# Shaping a nanobody against a VRR-NUC domain protein

Let's begin with an arginine. It sits on a helix of our target, a VRR-NUC domain-containing protein from Bacillota, and offers a binder both a positive charge to pair with and a long stem to lean on.

The target sequence was: MLEREVEKYFKEQVENTSSYCLKFTSPGTRGVPDRIVVSDRGVFFVELKRPKGGRLSPWQRRWRKKFRDLGHEVIVIHDKEGVDDFVNCYLA

The starting nanobody was: QVQLVESGGGLVQAGGSLRLSCAASGSISGLLSMGWYRQAPGKQRELVAVISILGGTDYADSVEGRSTISSDNAKNTVYLQLSSLKPEDTAVYYCNAIIPRIDEGGGSQQYWGQGTQVTVSS

Predicted starting complex, target first:
Amino acid sequence: MLEREVEKYFKEQVENTSSYCLKFTSPGTRGVPDRIVVSDRGVFFVELKRPKGGRLSPWQRRWRKKFRDLGHEVIVIHDKEGVDDFVNCYLA
Amino acid sequence: QVQLVESGGGLVQAGGSLRLSCAASGSISGLLSMGWYRQAPGKQRELVAVISILGGTDYADSVEGRSTISSDNAKNTVYLQLSSLKPEDTAVYYCNAIIPRIDEGGGSQQYWGQGTQVTVSS
Repeated sequence: MLEREVEKYFKEQVENTSSYCLKFTSPGTRGVPDRIVVSDRGVFFVELKRPKGGRLSPWQRRWRKKFRDLGHEVIVIHDKEGVDDFVNCYLA
Repeated sequence: QVQLVESGGGLVQAGGSLRLSCAASGSISGLLSMGWYRQAPGKQRELVAVISILGGTDYADSVEGRSTISSDNAKNTVYLQLSSLKPEDTAVYYCNAIIPRIDEGGGSQQYWGQGTQVTVSS
């Protein structure tokens, strides 16, 4: 399964909960999380990776650490099961 | 209203091992991650290891290969196994949990334990 297939499924499932799945960028800064999910249950930062061999880059690991130091997790999702778990645990 | 209770710290000789435990209680529904930070005298607090409900485990470079974080979900407890300990691992180790704050507009809320001292003698 390709990373873009996980990304498409993620966007579809999040938007089915009446939540927004937006691309998150910081121009000039590497490694910020790929997505921000805005819901009536919370705001979530998400990295989407392919099921096998998908790893956070050094820049992404650094930003995940910075986010955690301020009390914000960056959720890493590798497959459709991870998407379903995220939606069921946090958006449903 | 979340409590984190650490245990397992102490004095150990270089090359030795310790297992730290952190039990979570209270309103822990929606837990995103639990992990360990440490702070040595005169240094900033640094991440050691994290276990995420959805994203697996992550380790600081300084302990990779010498540490294992794991969880017992039935007991709401995470463990940090440290091995091949060095004097530079001497620090107060803090348990950390991140839980979404539903009532306050969607930010995550961070909880800390009181810390447990690990001292590695040469």

Everything that follows, structures and outcomes alike, was computed from models of the interface rather than measured. Numbering runs sequentially along each chain, with no antibody scheme.

Our arginine is the target's Arg68, which initially met the binder's Val50, Asp58 and Ile98. Nearby, the binder's Ser33 hydrogen-bonded to target Glu73, while Leu32 and Leu54 lay against target Tyr90. Each round mutated the current lead and was judged against it. Throughout, the mutated residues are the binder's, and their contact partners are the target's.

## The aromatic patch

Round one was Gly30Pro, in CDR1, where the glycine only grazed target Tyr90. The mutation was predicted to be harmless. Proline rested against the tyrosine, but that contact brought no clear benefit, and glycine stayed.

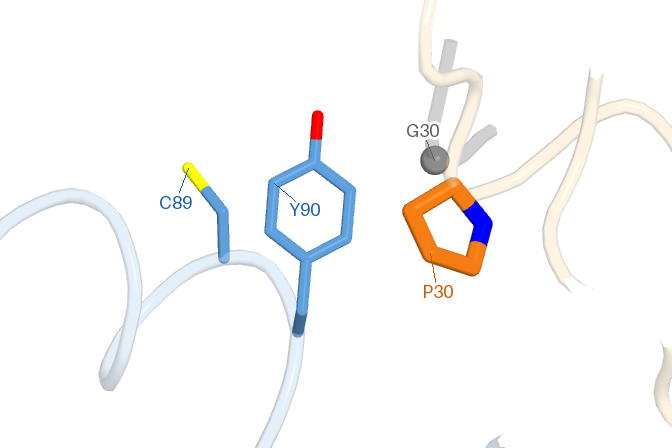
Gly30Pro beside target Cys89 and Tyr90, with the old residue gray, the new one orange and the target's residues blue. Only one of the repeated predictions is pictured each time, with dashes for its possible hydrogen bonds; a bond that most other predictions lack is treated as absent in the text.

Next came Leu54His + Gly106Ile. Leu54, in CDR2, lay against target Asp85, Phe86 and Tyr90, while Gly106, in CDR3, brushed Gly42 and Val43. The pair was predicted to weaken binding and was dropped. The complex could not be modelled reliably, so we have no new contacts to read. A polar ring may suit that largely hydrophobic patch poorly, or isoleucine may have crowded CDR3.

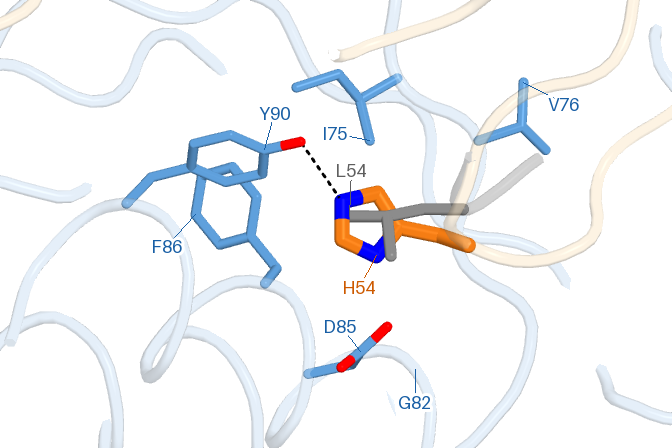
Leu54His with target Ile75, Val76, Gly82, Asp85, Phe86 and Tyr90.

Round three tried Pro100Gln, at a CDR3 position touching target Phe44. This was a predicted gain and became the current lead. Glutamine kept the Phe44 contact. Elsewhere, the binder's Ser33, Tyr37 and Asn96 formed hydrogen bonds to target Arg68, and Leu32 left Ile75. Removing proline's backbone constraint perhaps let the nanobody settle differently.

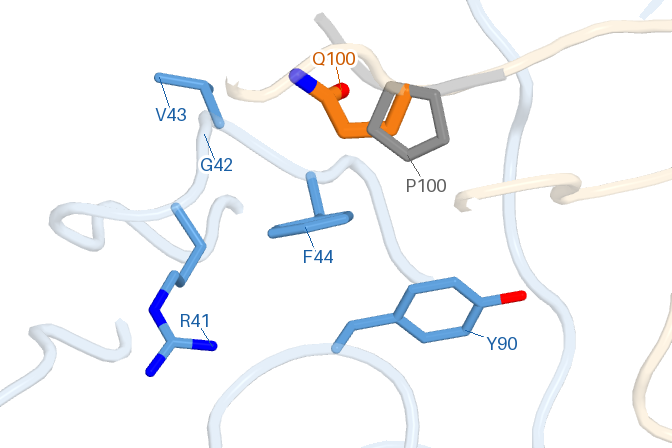
Pro100Gln with target Arg41, Gly42, Val43, Phe44 and Tyr90.

## The basic helix and the site's edges

In Gly56Asp + Gln109Arg, we had a CDR2 glycine with no lasting contact and a CDR3 glutamine that skimmed target Gly71. Together they were predicted to boost binding, and both were carried forward. Asp56 formed a salt bridge with target Arg64 and touched Val76, and the binder's Asp58 now bridged Arg64 and Arg68, although Ser33 and Tyr37 lost their bonds to Arg68. Arg109 remained peripheral. Acid facing a basic helix is the natural explanation, but neither mutation was tested alone.

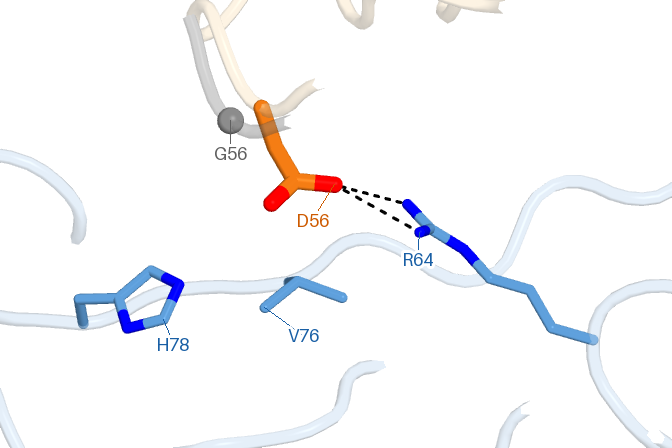
Gly56Asp with target Arg64, Val76 and His78.

Round five combined Ile53Arg + Ile102Leu, whose isoleucines contacted target Tyr90 and Arg41, respectively. The combination was computed to be favorable and joined the lead. Arg53 lay against Cys89, Leu102 stayed on Arg41, and the binder's Arg109 gained a backbone-to-backbone hydrogen bond with target Gly71. CDR3 may have been seated better, though we cannot divide the credit.

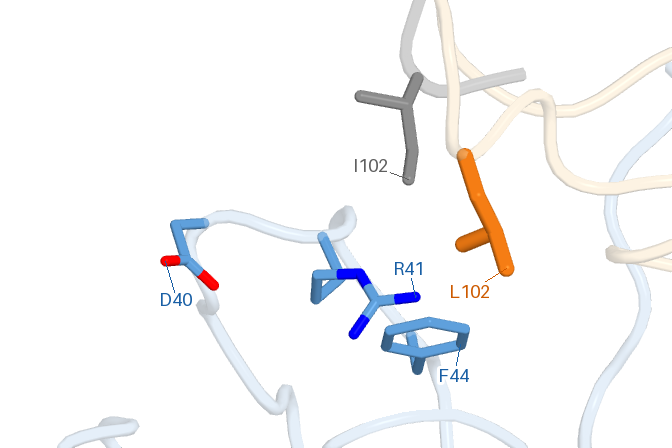
Ile102Leu with target Asp40, Arg41 and Phe44.

## Around Arg68 and Glu73

Now consider Ser33Asn + Asp58Thr. Ser33 nestled against target Glu73 and hydrogen-bonded to it, and Asp58 held its salt bridges to Arg64 and Arg68. The result was a predicted loss, so the lead stood. Asparagine preserved the Glu73 contacts, but threonine offered only a hydrogen bond to Arg68, and the binder's Asp61 lost its salt bridge to target Arg61. The missing negative charge is the likelier cause.

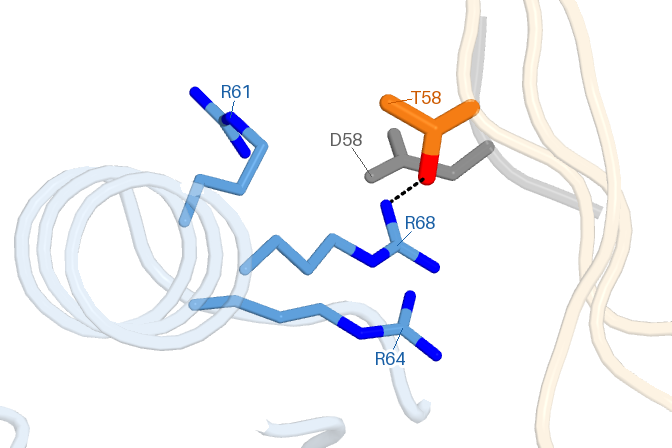
Asp58Thr with target Arg61, Arg64 and Arg68.

Ser33Leu + Val50Ser changed that same serine along with the valine resting on target Arg68. This pair was predicted to diminish binding sharply and was discarded. Leu33 touched Arg68 and Glu73, but its side chain could not donate a hydrogen bond. Ser50 did bond to Arg68, yet the salt bridges from Asp58 to target Arg64 and from Asp61 to target Arg61 disappeared. Exchanging the polar and greasy positions apparently unsettled the neighborhood.

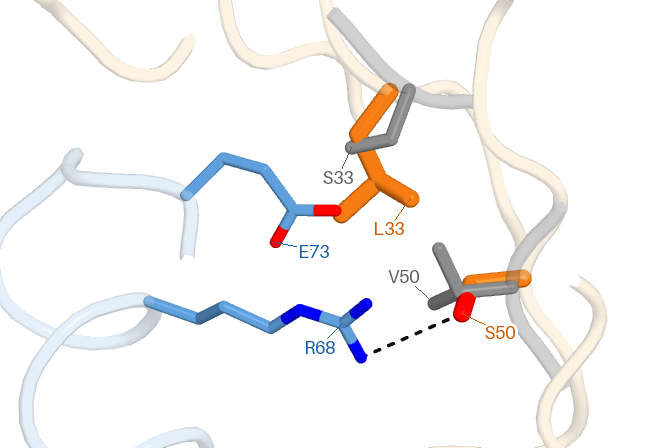
Ser33Leu + Val50Ser with target Arg68 and Glu73.

Round eight brought Ser33Arg + Asp58Glu, again replacing the partners of target Glu73 and of Arg64 and Arg68. It was computed to be strongly unfavorable and went no further. No dependable arrangement of the complex emerged. On paper both charges complemented their partners, but both side chains were longer, and either might have been hard to accommodate.

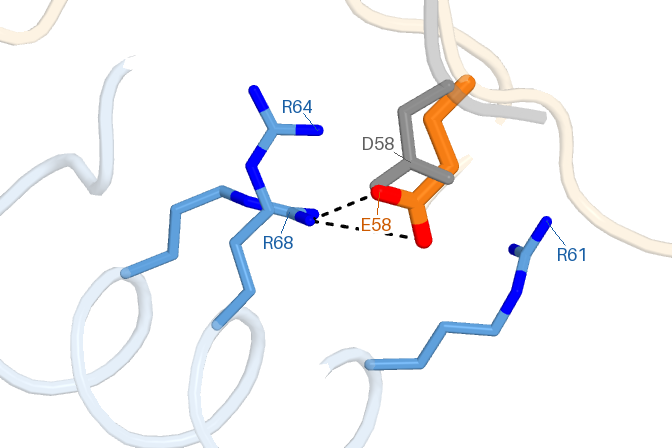
Asp58Glu with target Arg61, Arg64 and Arg68.

## The Arg41 loop

Asp103Gly removed a CDR3 side chain that had no consistent target contact. The mutation was predicted to be helpful, and it entered the current lead. Gly103 made a backbone-to-backbone hydrogen bond with target Arg41. Glycine's flexibility plausibly allowed that approach, and removing an acid near target Asp40 may also have eased repulsion.

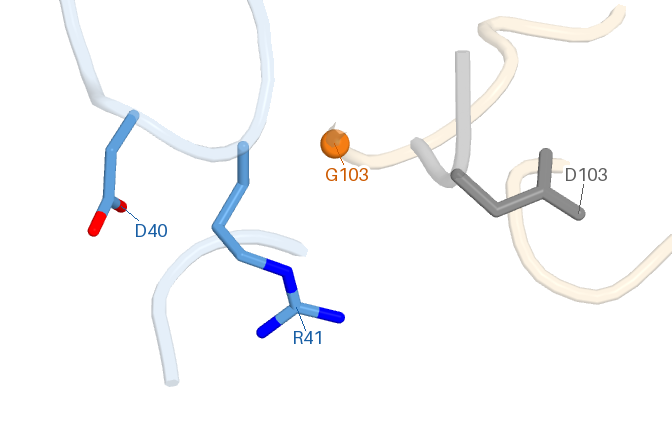
Asp103Gly with target Asp40 and Arg41, the old binder superimposed on the new pose.

## The center and its hydrophobic flank

Round ten was Ser33Leu + Val50Arg, at the serine bonded to target Glu73 and the valine against Arg68. Here we saw a large predicted loss, and the lead was unchanged. The binder's placement was too uncertain to assign contacts. Leucine again removed the hydroxyl, and arginine probably put a bulky positive group beside Arg68, so either could have been responsible.

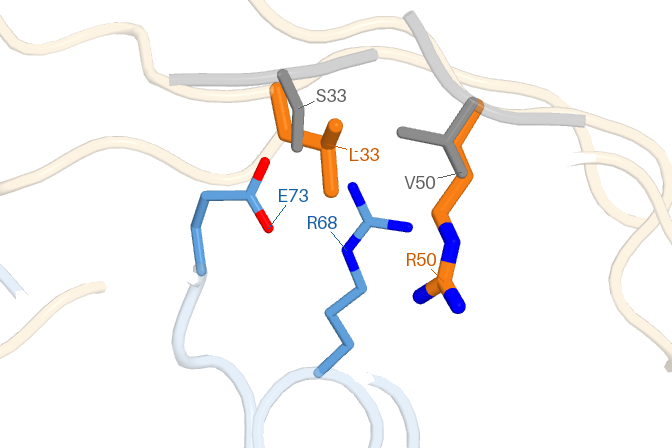
Ser33Leu + Val50Arg with target Arg68 and Glu73.

With Leu32Ile, only the branching changed, in a CDR1 side chain touching target Phe44, Glu73 and Tyr90. It was predicted to be harmful, and leucine was retained. Isoleucine traded Phe44 for Ile75, while the Asp58 bridge to target Arg64 and the Arg109 bond to target Gly71 were lost. Shape seems to matter here, beyond hydrophobicity.

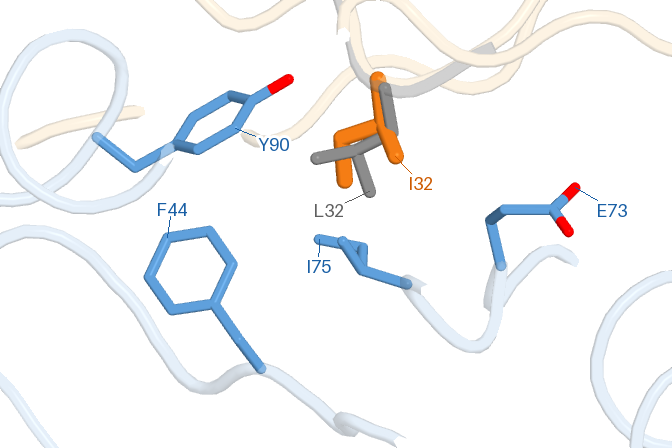
Leu32Ile with target Phe44, Glu73, Ile75 and Tyr90.

Then came Leu54His + Leu102Ala. By now Leu54 lay on target Ile77, Asp85 and Phe86, and Leu102 on Arg41 and Phe44. The pair was predicted to weaken binding greatly and was set aside. His54 kept only Asp85, Ala102 kept only Arg41, and the binder's Leu32 also slipped off Phe44. Lost hydrophobic contact is the likely reason. Both designs carrying His54 fared worse, but each had another mutation.

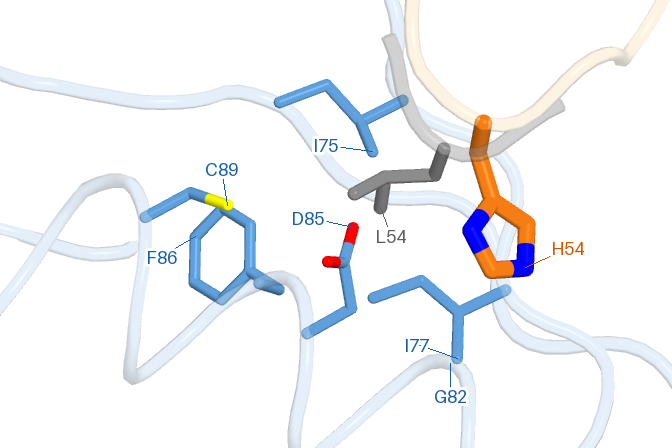
Leu54His with target Ile75, Ile77, Gly82, Asp85, Phe86 and Cys89.

## The charged contacts and the rim

Round thirteen applied Asp58Glu alone, at the acid bridging target Arg64 and Arg68. It was computed to be neutral, so aspartate remained. Glutamate preserved the salt bridges, suggesting that charge matters more than length here. It also points to Ser33Arg as the probable trouble in round eight.

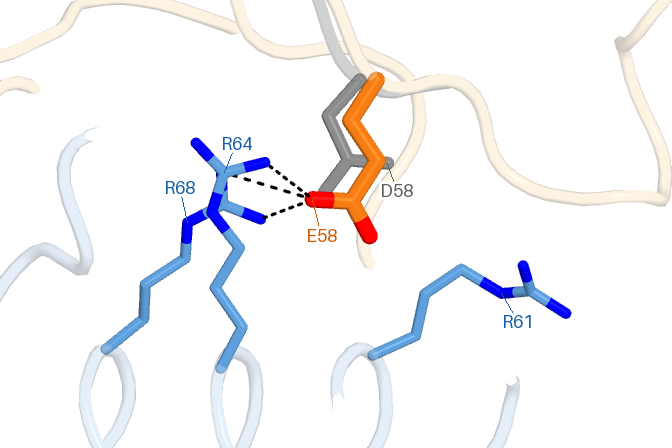
Asp58Glu with target Arg61, Arg64 and Arg68.

Arg101His altered a CDR3 residue in only glancing contact with target Arg41. Predicted binding was essentially unchanged, and the mutation was not adopted. Histidine stayed just as remote, which probably explains the tolerance, although backbone bonds from the binder's Arg109 and Gln110 were lost or rearranged.

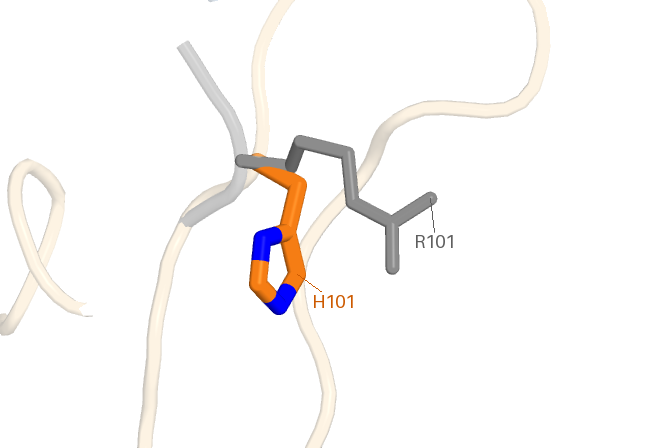
Arg101His, with no target residue near enough to be drawn.

In Tyr59Leu + Ser108Asn, the CDR2 tyrosine scarcely reached target Arg61, while the CDR3 serine hydrogen-bonded to the backbone of Gly71. The mutations were computed to be unfavorable, and neither was kept. Leu59 remained marginal, and Asn108 bonded to His72 instead. The Arg109 bond to target Gly71 and the Asp58 bridge to target Arg64 vanished, so the new contact may have come at the expense of better ones.

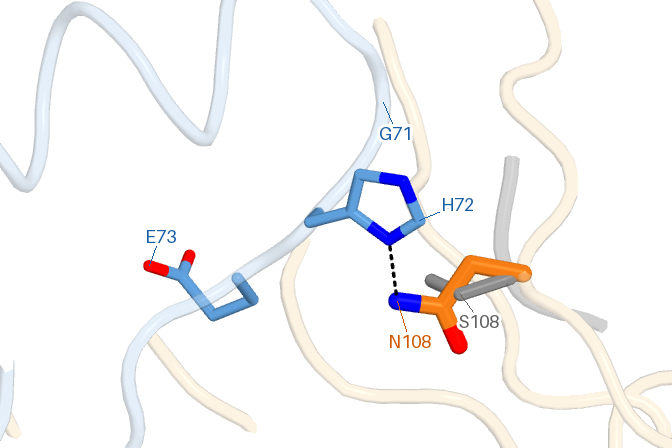
Ser108Asn with target Gly71, His72 and Glu73.

## Along the Gly71–Glu73 loop

Ser52Thr added a methyl group to a CDR2 residue with no regular target partner. It was predicted to be harmless, and the lead stayed as it was. Thr52 touched target Glu73, and the binder's Leu54 reached Ile75. There was apparently room for the methyl, but the contacts do not explain why it earned nothing.

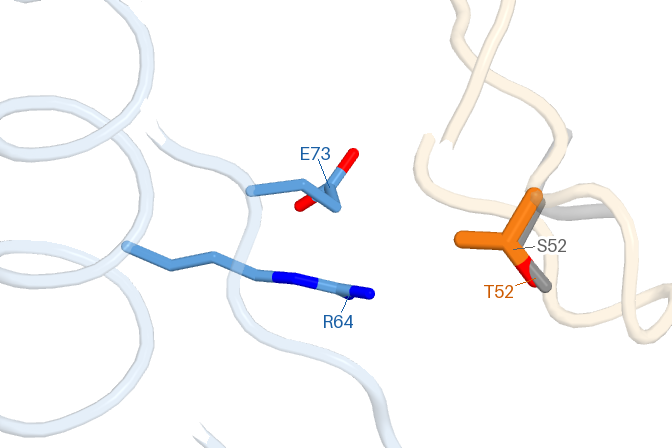
Ser52Thr with target Arg64 and Glu73.

Round seventeen paired Leu102Met + Ser108Glu, replacing the leucine on target Arg41 and Phe44 and the serine bonded to Gly71. They were predicted to diminish binding and were left behind. Met102 lost Phe44, and Glu108 moved to His72 and the backbone of Glu73. The binder's Gly103 lost its bond to target Arg41, and Ile98 withdrew from Arg68 and His72. CDR3 seems to have shifted, though either mutation could have moved it.

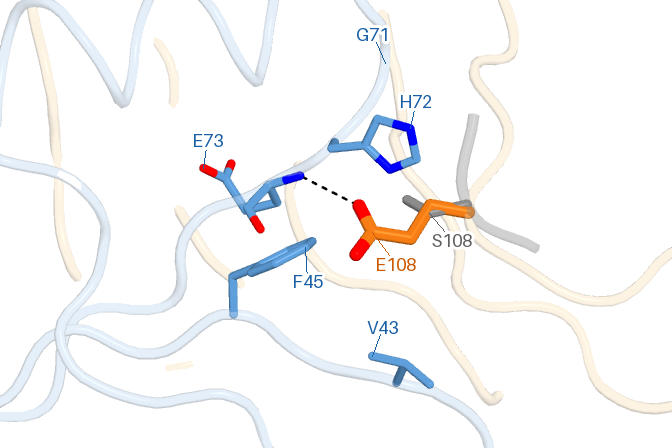
Ser108Glu with target Val43, Phe45, Gly71, His72 and Glu73.

## What this target wants

The best design was the lead from round nine, carrying Ile53Arg + Gly56Asp + Pro100Gln + Ile102Leu + Asp103Gly + Gln109Arg. It showed a large predicted gain over the start, with a confidently modelled interface.

Its sequence was: QVQLVESGGGLVQAGGSLRLSCAASGSISGLLSMGWYRQAPGKQRELVAVISRLGDTDYADSVEGRSTISSDNAKNTVYLQLSSLKPEDTAVYYCNAIIQRLGEGGGSRQYWGQGTQVTVSS

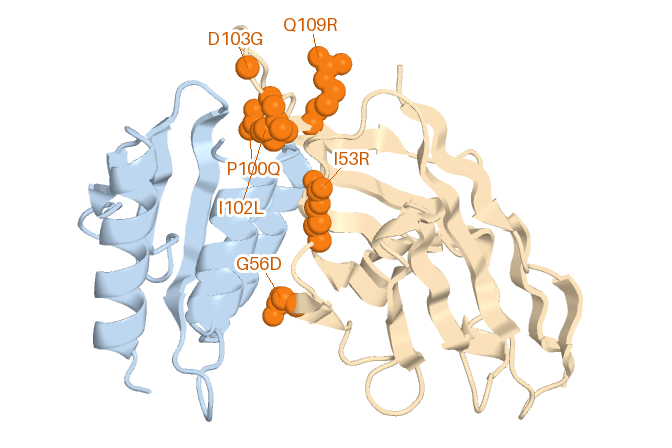
The whole final complex, with the target pale blue, the binder pale orange and the side chains that differ from the start as orange spheres.

So what should we take away? The predictions favor acids facing the target's basic helix: binder Asp56 at Arg64, aspartate or glutamate at position 58 between Arg64 and Arg68, and Asp61 at Arg61. In the center, they favor a small hydrogen-bond donor, Ser33, for target Glu73, with the binder's compact, nonpolar Val50 and Ile98 against Arg68.

On the hydrophobic flank, they favor leucines: Leu32 against target Phe44 and Tyr90, Leu54 against Ile77 and Phe86, and Leu102 against Arg41 and Phe44. In CDR3, they favor glutamine over proline at 100, and small residues at 103 and 108, where glycine and serine bonded to the backbones of target Arg41 and Gly71.

They argue against isoleucine at binder position 32 and, less firmly because these came in pairs, against bulk at 33 or 108, polar replacements at 50 or 54, giving up the leucine at 102, and losing the charge at 58. Above all, the models favor protecting the existing salt bridges and backbone bonds over adding a new contact at their expense.